# Design review: a minibinder for a DUF72 domain-containing protein

The target is a DUF72 domain-containing protein from Myxococcota.

Target sequence: MATRLHIGARELRGELAAYAKRFDYLEVRGLDAQNLRLAPSTATLKRWRKAVPPQFEFGVVAGPNLSALRPGSALDTELEAMLATATTLEARVLLIQTPPSVTPGKLWRDRLAGVLDRLRSEVTTLVWEPTGLWELDEAAAQAKKWGVTLAVDPARDEVPAGSVSYGRLRAIGGTRAFSTAALERIAAKIGERRDAYVIIETTSALKEGKTLRGLLRGTSSKKRGGLGRLIRPRGAPLNVRDDEQEE

Starting binder: MSIRELLEALENATPEERAKFLRRNKDRLGRQYGKSPEGREFFRALEAGDDEAAIAILRRILRR

Predicted structure:
Amino acid sequence: MATRLHIGARELRGELAAYAKRFDYLEVRGLDAQNLRLAPSTATLKRWRKAVPPQFEFGVVAGPNLSALRPGSALDTELEAMLATATTLEARVLLIQTPPSVTPGKLWRDRLAGVLDRLRSEVTTLVWEPTGLWELDEAAAQAKKWGVTLAVDPARDEVPAGSVSYGRLRAIGGTRAFSTAALERIAAKIGERRDAYVIIETTSALKEGKTLRGLLRGTSSKKRGGLGRLIRPRGAPLNVRDDEQEE
Amino acid sequence: MSIRELLEALENATPEERAKFLRRNKDRLGRQYGKSPEGREFFRALEAGDDEAAIAILRRILRR
Repeated sequence: MATRLHIGARELRGELAAYAKRFDYLEVRGLDAQNLRLAPSTATLKRWRKAVPPQFEFGVVAGPNLSALRPGSALDTELEAMLATATTLEARVLLIQTPPSVTPGKLWRDRLAGVLDRLRSEVTTLVWEPTGLWELDEAAAQAKKWGVTLAVDPARDEVPAGSVSYGRLRAIGGTRAFSTAALERIAAKIGERRDAYVIIETTSALKEGKTLRGLLRGTSSKKRGGLGRLIRPRGAPLNVRDDEQEE
Repeated sequence: MSIRELLEALENATPEERAKFLRRNKDRLGRQYGKSPEGREFFRALEAGDDEAAIAILRRILRR
């Protein structure tokens, strides 16, 4: 079965129906307990769900108090808003982006575990995106223990194994676009899996999304075996170089 | 990671977490921050284990 691709841009610009013709996925933000009037209303969310086809996915992003794991009414309000939003949008993804103040220490691991436990039964895919002092290997090991998907930047990091990947292609250091070669490396890291989420945050997201979609569709179509063959066309691999020896 | 994000992380980390971070990231931090005098000063403070100096340097950079 081919990988289901969920490619989105940094944010919604213009009409959702037009966005949905170009992208497959939208992260929904704004669930800040101190500013919920600025979040999409229930009426808006219902219109959004109706404006896009069933296969278009939303992911709901935790508000700032929930993400920072600050115990209290604001965290609880944001958790409730997150679940209500996800229900209305039929979202399959909940995303918690922890700020740098959430370190790998026991206090923070315990707090995050508690939040994940409250969310685990409510959604198909629970995604954690750490920042700050978390090393990739440490975060990946912890995400595996929790049974959650670790969000990574595939341009910089390896993509963890698993049926679901969640990638954010950031525009770091003034990156305005990824080269075709970079997108090929990113596609290879994602590989074949059940679901691949990719958020492209450059100003070239439409073009890069089309390119990446073509690369991942081609990889699924050909199976990985075809790539291996291109490297070794001859039957004597020991001392044969590609073109110099081929007389 | 931005300087603002790095400062936030270091301010909230224990001394042990800071030391682990430096040990595992020494080469990357040298490449990332070694291009400016302030960045080299920051890296040397972390390498020396002078966390207060390192944080003060980052705060100074952010105020500019």

All structures and binding outcomes described here are computed rather than measured.

## Round 1: A9W and N12S

Two substitutions replace Ala9 and Asn12 in helix 1 of the starting binder, which is placed too uncertainly to assign contacts. Predicted affinity decreases relative to the start, which remains the current lead. The variant has no reliable pose either, so contacts cannot explain the drop.

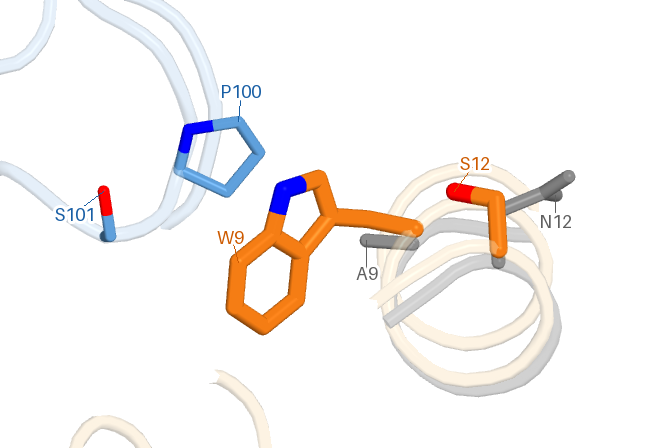
A9W and N12S near target Pro100 and Ser101, with the old binder laid onto the new pose, old side chains gray, new ones orange and target residues blue. Throughout, dashed lines are the polar contacts of just the one model drawn; the text counts only contacts that most of the models share.

## Round 2: E17D

E17D shortens the binder's Glu17, a helix 2 residue with no assignable contacts. The substitution appears to boost predicted binding and enters the current lead. A credible pose emerges, with Asp17 hydrogen-bonded to the backbone of target Gly105. The charge is unchanged, so the shorter side chain probably positions its carboxylate better against this loop.

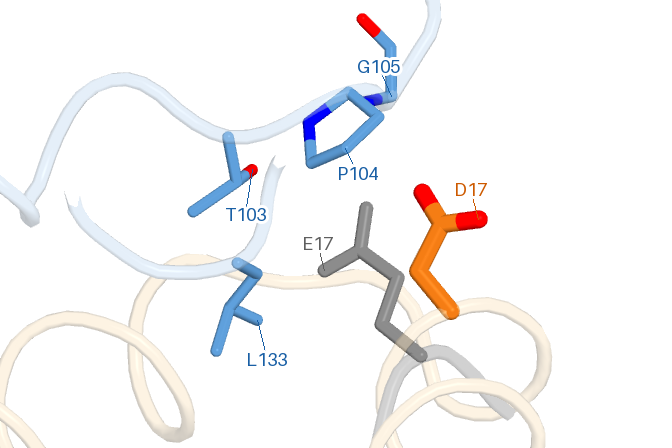
E17D with target Thr103, Pro104, Gly105 and Leu133.

## Round 3: E8M and F21Y

The binder's Glu8, in helix 1, rests on target Ser101, and its Phe21, in helix 2, on target Leu133. With E8M and F21Y, modelled affinity rises above the current lead, and both are kept. The new residues have the same partners. Methionine may spare the cost of partly burying a charge, while tyrosine preserves aromatic packing, but their effects cannot be separated.

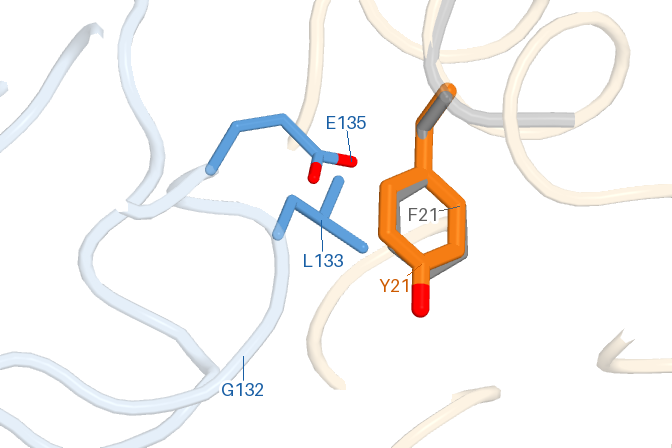
F21Y with target Gly132, Leu133 and Glu135.

## Round 4: A9L, A13M and R24K

In the binder, Ala9 in helix 1 touches target Pro100 and Leu133, and Ala13 in the following loop touches target Thr103. Arg24 in helix 2 lies against target Glu135 and forms a salt bridge with Asp137. Predicted affinity falls far below the current lead, and the pose becomes unreliable. Larger side chains may crowd the alanine sites, and lysine may not match arginine's reach.

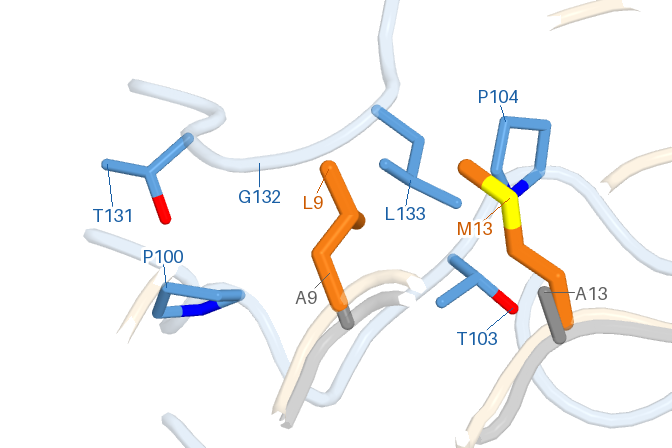
A9L and A13M, laid onto the earlier design's pose, near target Pro100, Thr103 and Leu133.

## Round 5: E5Q, M8Q and N12Y

Along binder helix 1, Glu5 contacts target Pro100, while Met8 and Asn12 contact target Ser101. Asn12 also makes a backbone hydrogen bond to target Thr103. The three substitutions appear to compromise computed binding severely and are dropped. No dependable pose remains. Tyrosine may be too bulky for position 12, though either glutamine could contribute.

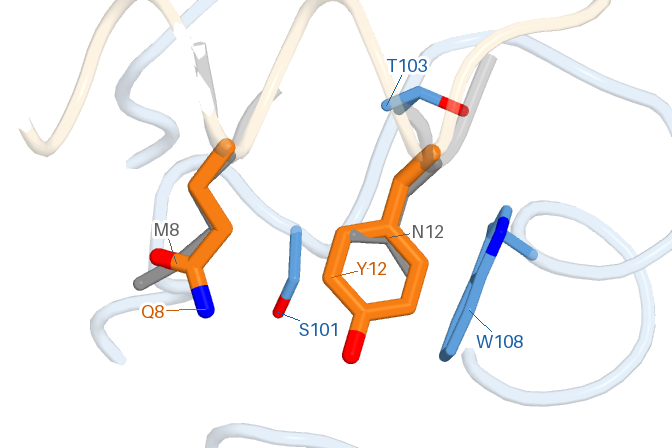
N12Y and M8Q with target Ser101, Thr103 and Trp108.

## Round 6: N12F, A13K and D17W

These substitutions span the turn between binder helices 1 and 2, where Asn12 meets target Ser101 and Thr103, Ala13 meets Thr103, and Asp17 bonds to Gly105. The prediction is that they weaken binding greatly, so the current lead stands. The variant cannot be placed reliably. Tryptophan removes the carboxylate that accepts the Gly105 hydrogen bond, and three larger residues may obstruct this close approach.

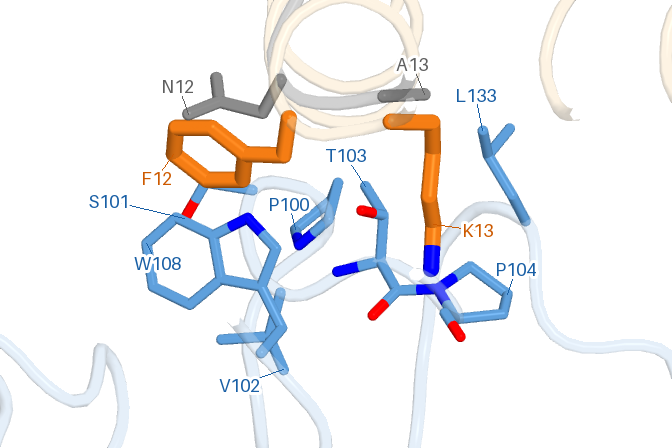
N12F and A13K, laid onto the earlier design's pose, near target Ser101, Thr103 and Trp108.

## Round 7: M8A and K20R

Met8 in binder helix 1 lies against target Ser101, and Lys20 in helix 2 pairs with target Glu138. The variant's expected affinity sinks below the current lead, and neither substitution is kept. Arg20 retains the salt bridge, whereas Ala8 makes no lasting contact. Lost packing at position 8 is the likelier cause, although arginine may carry its own cost.

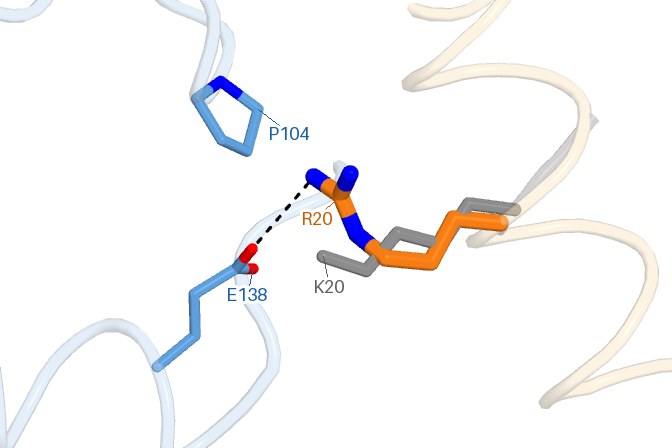
K20R with target Pro104 and Glu138.

## Round 8: E5D and G30Q

The binder's Glu5, in helix 1, touches target Pro100, while its Gly30, in helix 2, has no consistent partner. Predicted affinity increases, making this variant the current lead. Asp5 stays on Pro100, and Gln30 gains no partner.

Elsewhere, binder Met8, Asn12 and Asp17 gain contacts with target Pro100, Trp108 and Pro104, respectively, while binder Leu10 loses target Leu133. The binder seems to settle differently, perhaps because replacing a flexible glycine steadies helix 2.

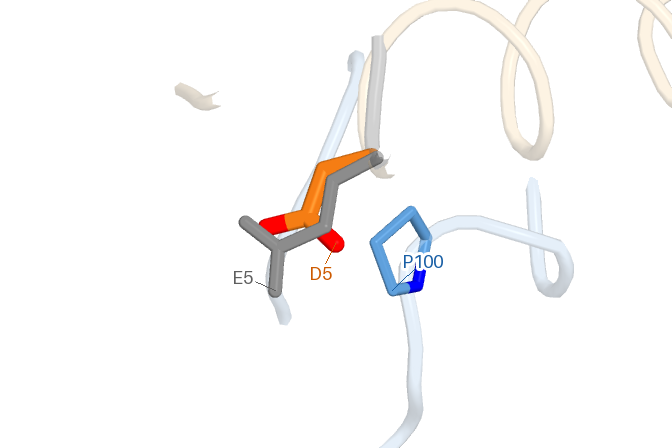
E5D with target Pro100.

## Round 9: N25H and A53R

Asn25 in binder helix 2 hydrogen-bonds to target Glu135, while Ala53 in helix 4 does not regularly touch the target. The pair appears to compromise modelled binding heavily and is discarded. The pose becomes uncertain. Histidine may be unable to reproduce the geometry of asparagine's hydrogen bond, but this round alone cannot assign the loss.

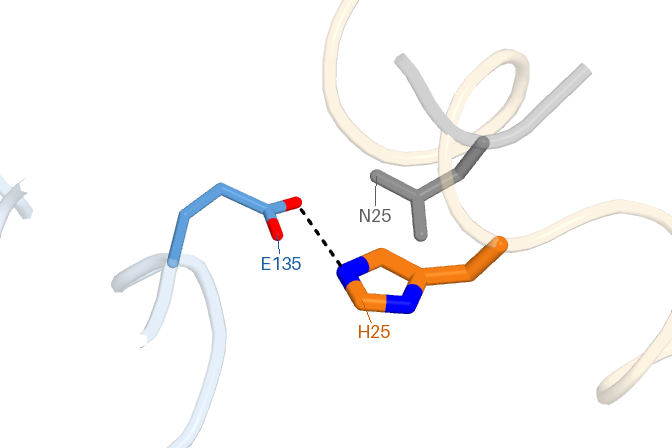
N25H with target Glu135.

## Round 10: N12T and K20R

Asn12 in binder helix 1 packs against target Ser101 and Trp108, with backbone hydrogen bonds to Thr103 and Trp108. Lys20 in helix 2 pairs with target Glu138. The substitutions are expected to weaken binding sharply, so the current lead stays.

Arg20 keeps the salt bridge, and Thr12 touches target Ser101, Thr103 and Trp108. However, both hydrogen bonds disappear, as does binder Ala13's contact with Thr103. Threonine branches close to the backbone and may distort this end of the helix, though K20R could share the blame.

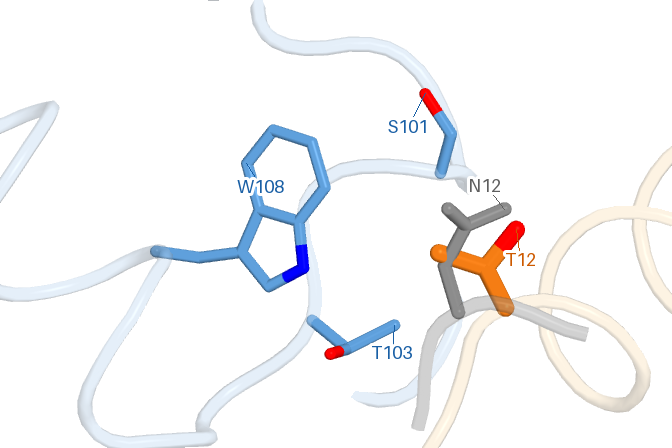
N12T with target Ser101, Thr103 and Trp108.

## Round 11: G34N

Gly34 in binder helix 2 makes no persistent target contact. The G34N variant's predicted affinity stays about level with the current lead, and glycine is retained. Asn34 finds no regular partner either, which fits the neutral result.

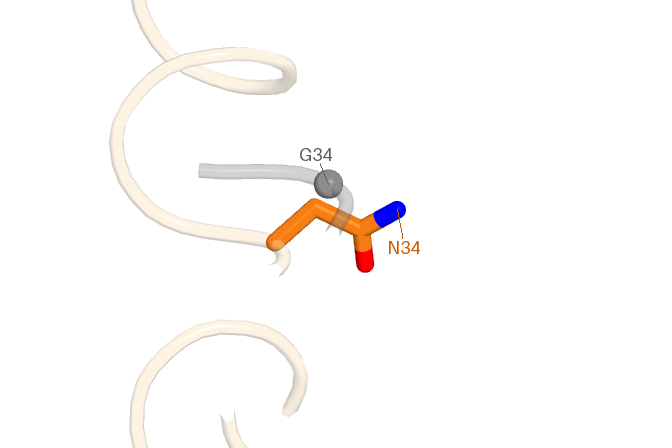
G34N, with no target residue close enough to be drawn.

## Round 12: M8G and A9G

In binder helix 1, Met8 covers target Pro100 and Ser101, and Ala9 touches target Pro100 and Leu133. With two glycines, computed affinity decreases steeply, and the variant is set aside. It has no trustworthy pose. Adjacent glycines probably both remove nonpolar packing and loosen the helix.

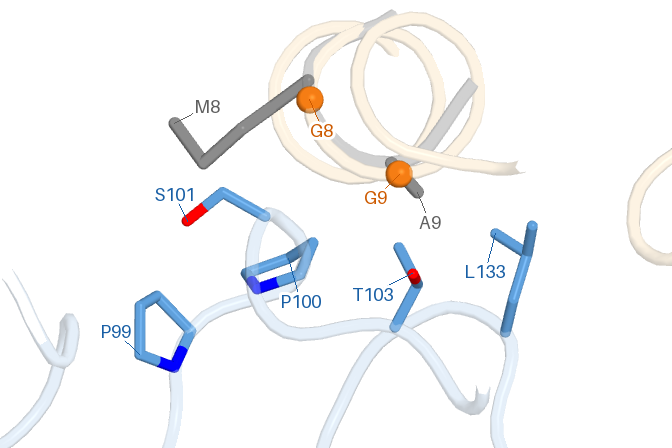
M8G and A9G with target Pro100, Ser101 and Leu133.

## Round 13: S36T, A45S and A53R

The binder's Ser36 lies in a loop, Ala45 in helix 3 and Ala53 in helix 4, all without stable target contacts. Together the substitutions appear to boost predicted binding, and all three join the current lead. The new residues also lack such contacts, so the interface does not explain the gain. Since A53R is tolerated here, N25H becomes the likelier cause of the loss in round 9.

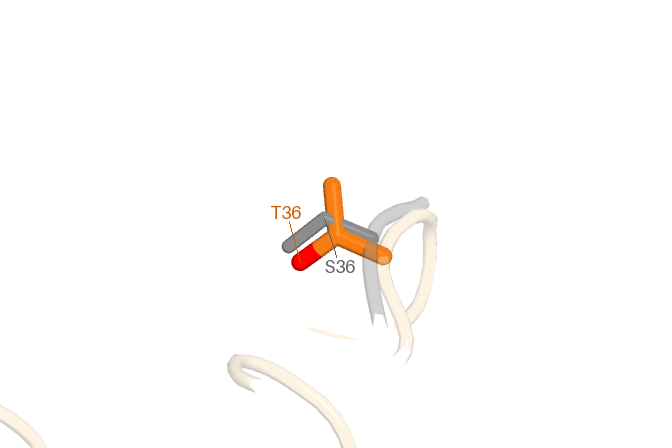
S36T, with no target residue near enough to be shown.

## Round 14: D5E

Asp5 in binder helix 1 rests on target Pro100, and D5E restores the original residue. The prediction is that binding is essentially unchanged, so Asp5 stays. Glu5 touches the same proline. Either acid seems to serve, which suggests that G30Q mattered more in round 8, although the binder has changed since then.

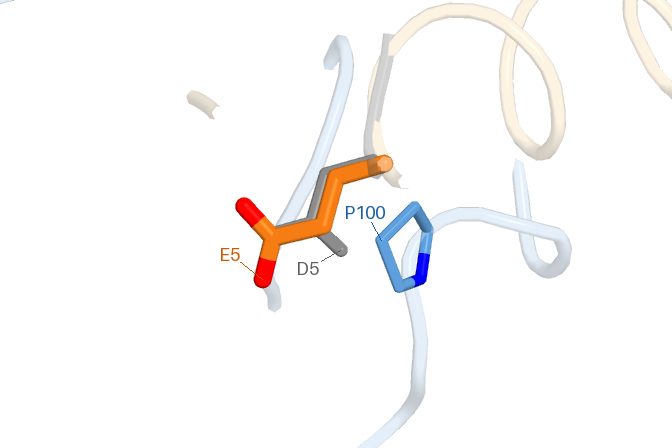
D5E with target Pro100.

## Round 15: M1N and A13M

The binder's N-terminal Met1 touches target Gly132, and its loop residue Ala13 touches target Thr103. The variant's modelled affinity sinks far below the current lead, which is retained. No reliable pose is found. Every variant that enlarges Ala13 fares badly, suggesting limited room, but each carries other substitutions, and losing Met1 may also matter here.

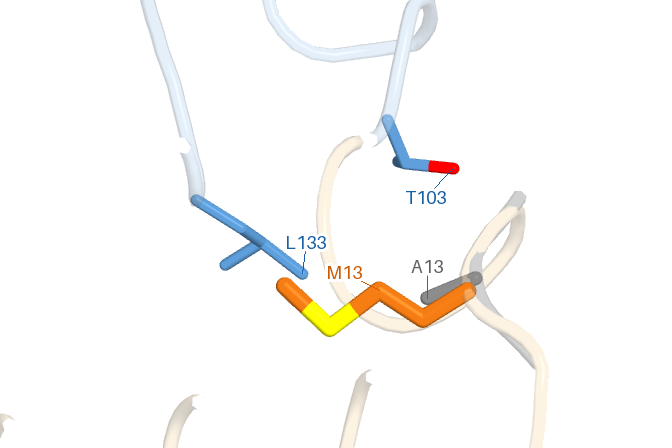
A13M, laid onto the earlier design's pose, near target Thr103 and Leu133.

## Round 16: L6E, N12D and D17M

In binder helix 1, Leu6 grazes target Leu133, and Asn12 engages target Ser101, Thr103 and Trp108. Asp17 in helix 2 touches target Pro104 and bonds to Gly105. Predicted affinity decreases greatly relative to the current lead, and the substitutions are dropped. The binder's placement is again uncertain. Methionine cannot replace the carboxylate's hydrogen bond, and the two new charges may be costly to bury.

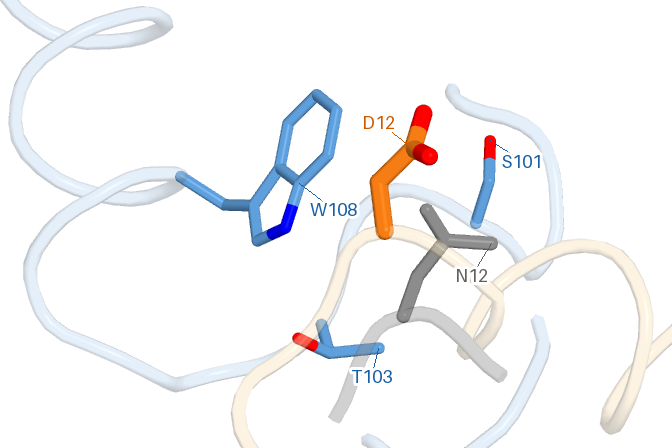
N12D, laid onto the earlier design's pose, near target Ser101, Thr103 and Trp108.

## The resulting design

The best design is the round 13 variant, carrying E5D, E8M, E17D, F21Y, G30Q, S36T, A45S and A53R. Its predicted binding is far better than the start's, and its interface is modelled with confidence.

Final binder: MSIRDLLMALENATPEDRAKYLRRNKDRLQRQYGKTPEGREFFRSLEAGDDERAIAILRRILRR

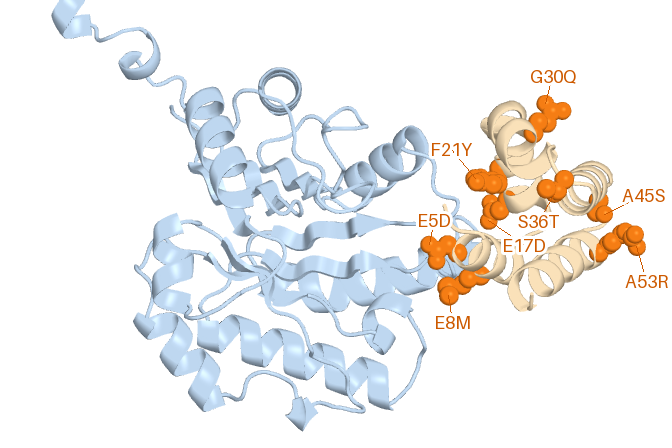
The whole final complex, with the target pale blue, the binder pale orange and side chains that differ from the start as orange spheres.

## What this target wants from a binder

The predictions favor a binder whose first two helices fit closely against two target stretches, Pro100 to Trp108 and Gly132 to Glu138. Binder Met8, Ala9 and Tyr21 supply largely nonpolar packing around target Pro100, Ser101 and Leu133, suggesting a long side chain at 8, a small one at 9 and an aromatic ring at 21. Binder Met1 adds a contact with target Gly132, and position 5 accepts either acid.

Along target Thr103 to Trp108, the favored binder residues are compact: Asn12 with its backbone hydrogen bonds, Ala13 and Asp17. Aspartate over glutamate at 17 is the only gain traced to a single substitution. The target's acidic Glu135, Asp137 and Glu138 are met by a hydrogen-bond donor and two positive charges, binder Asn25, Arg24 and Lys20, respectively.

The predictions disfavor bulk at binder positions 9 and 13, trimming Met8, glycines in helix 1, and replacing Asn12, Asp17 or Asn25. These cautions are inferred from combined substitutions. Changes outside the interface can also improve predicted binding, and are worth exploring with these contacts left intact.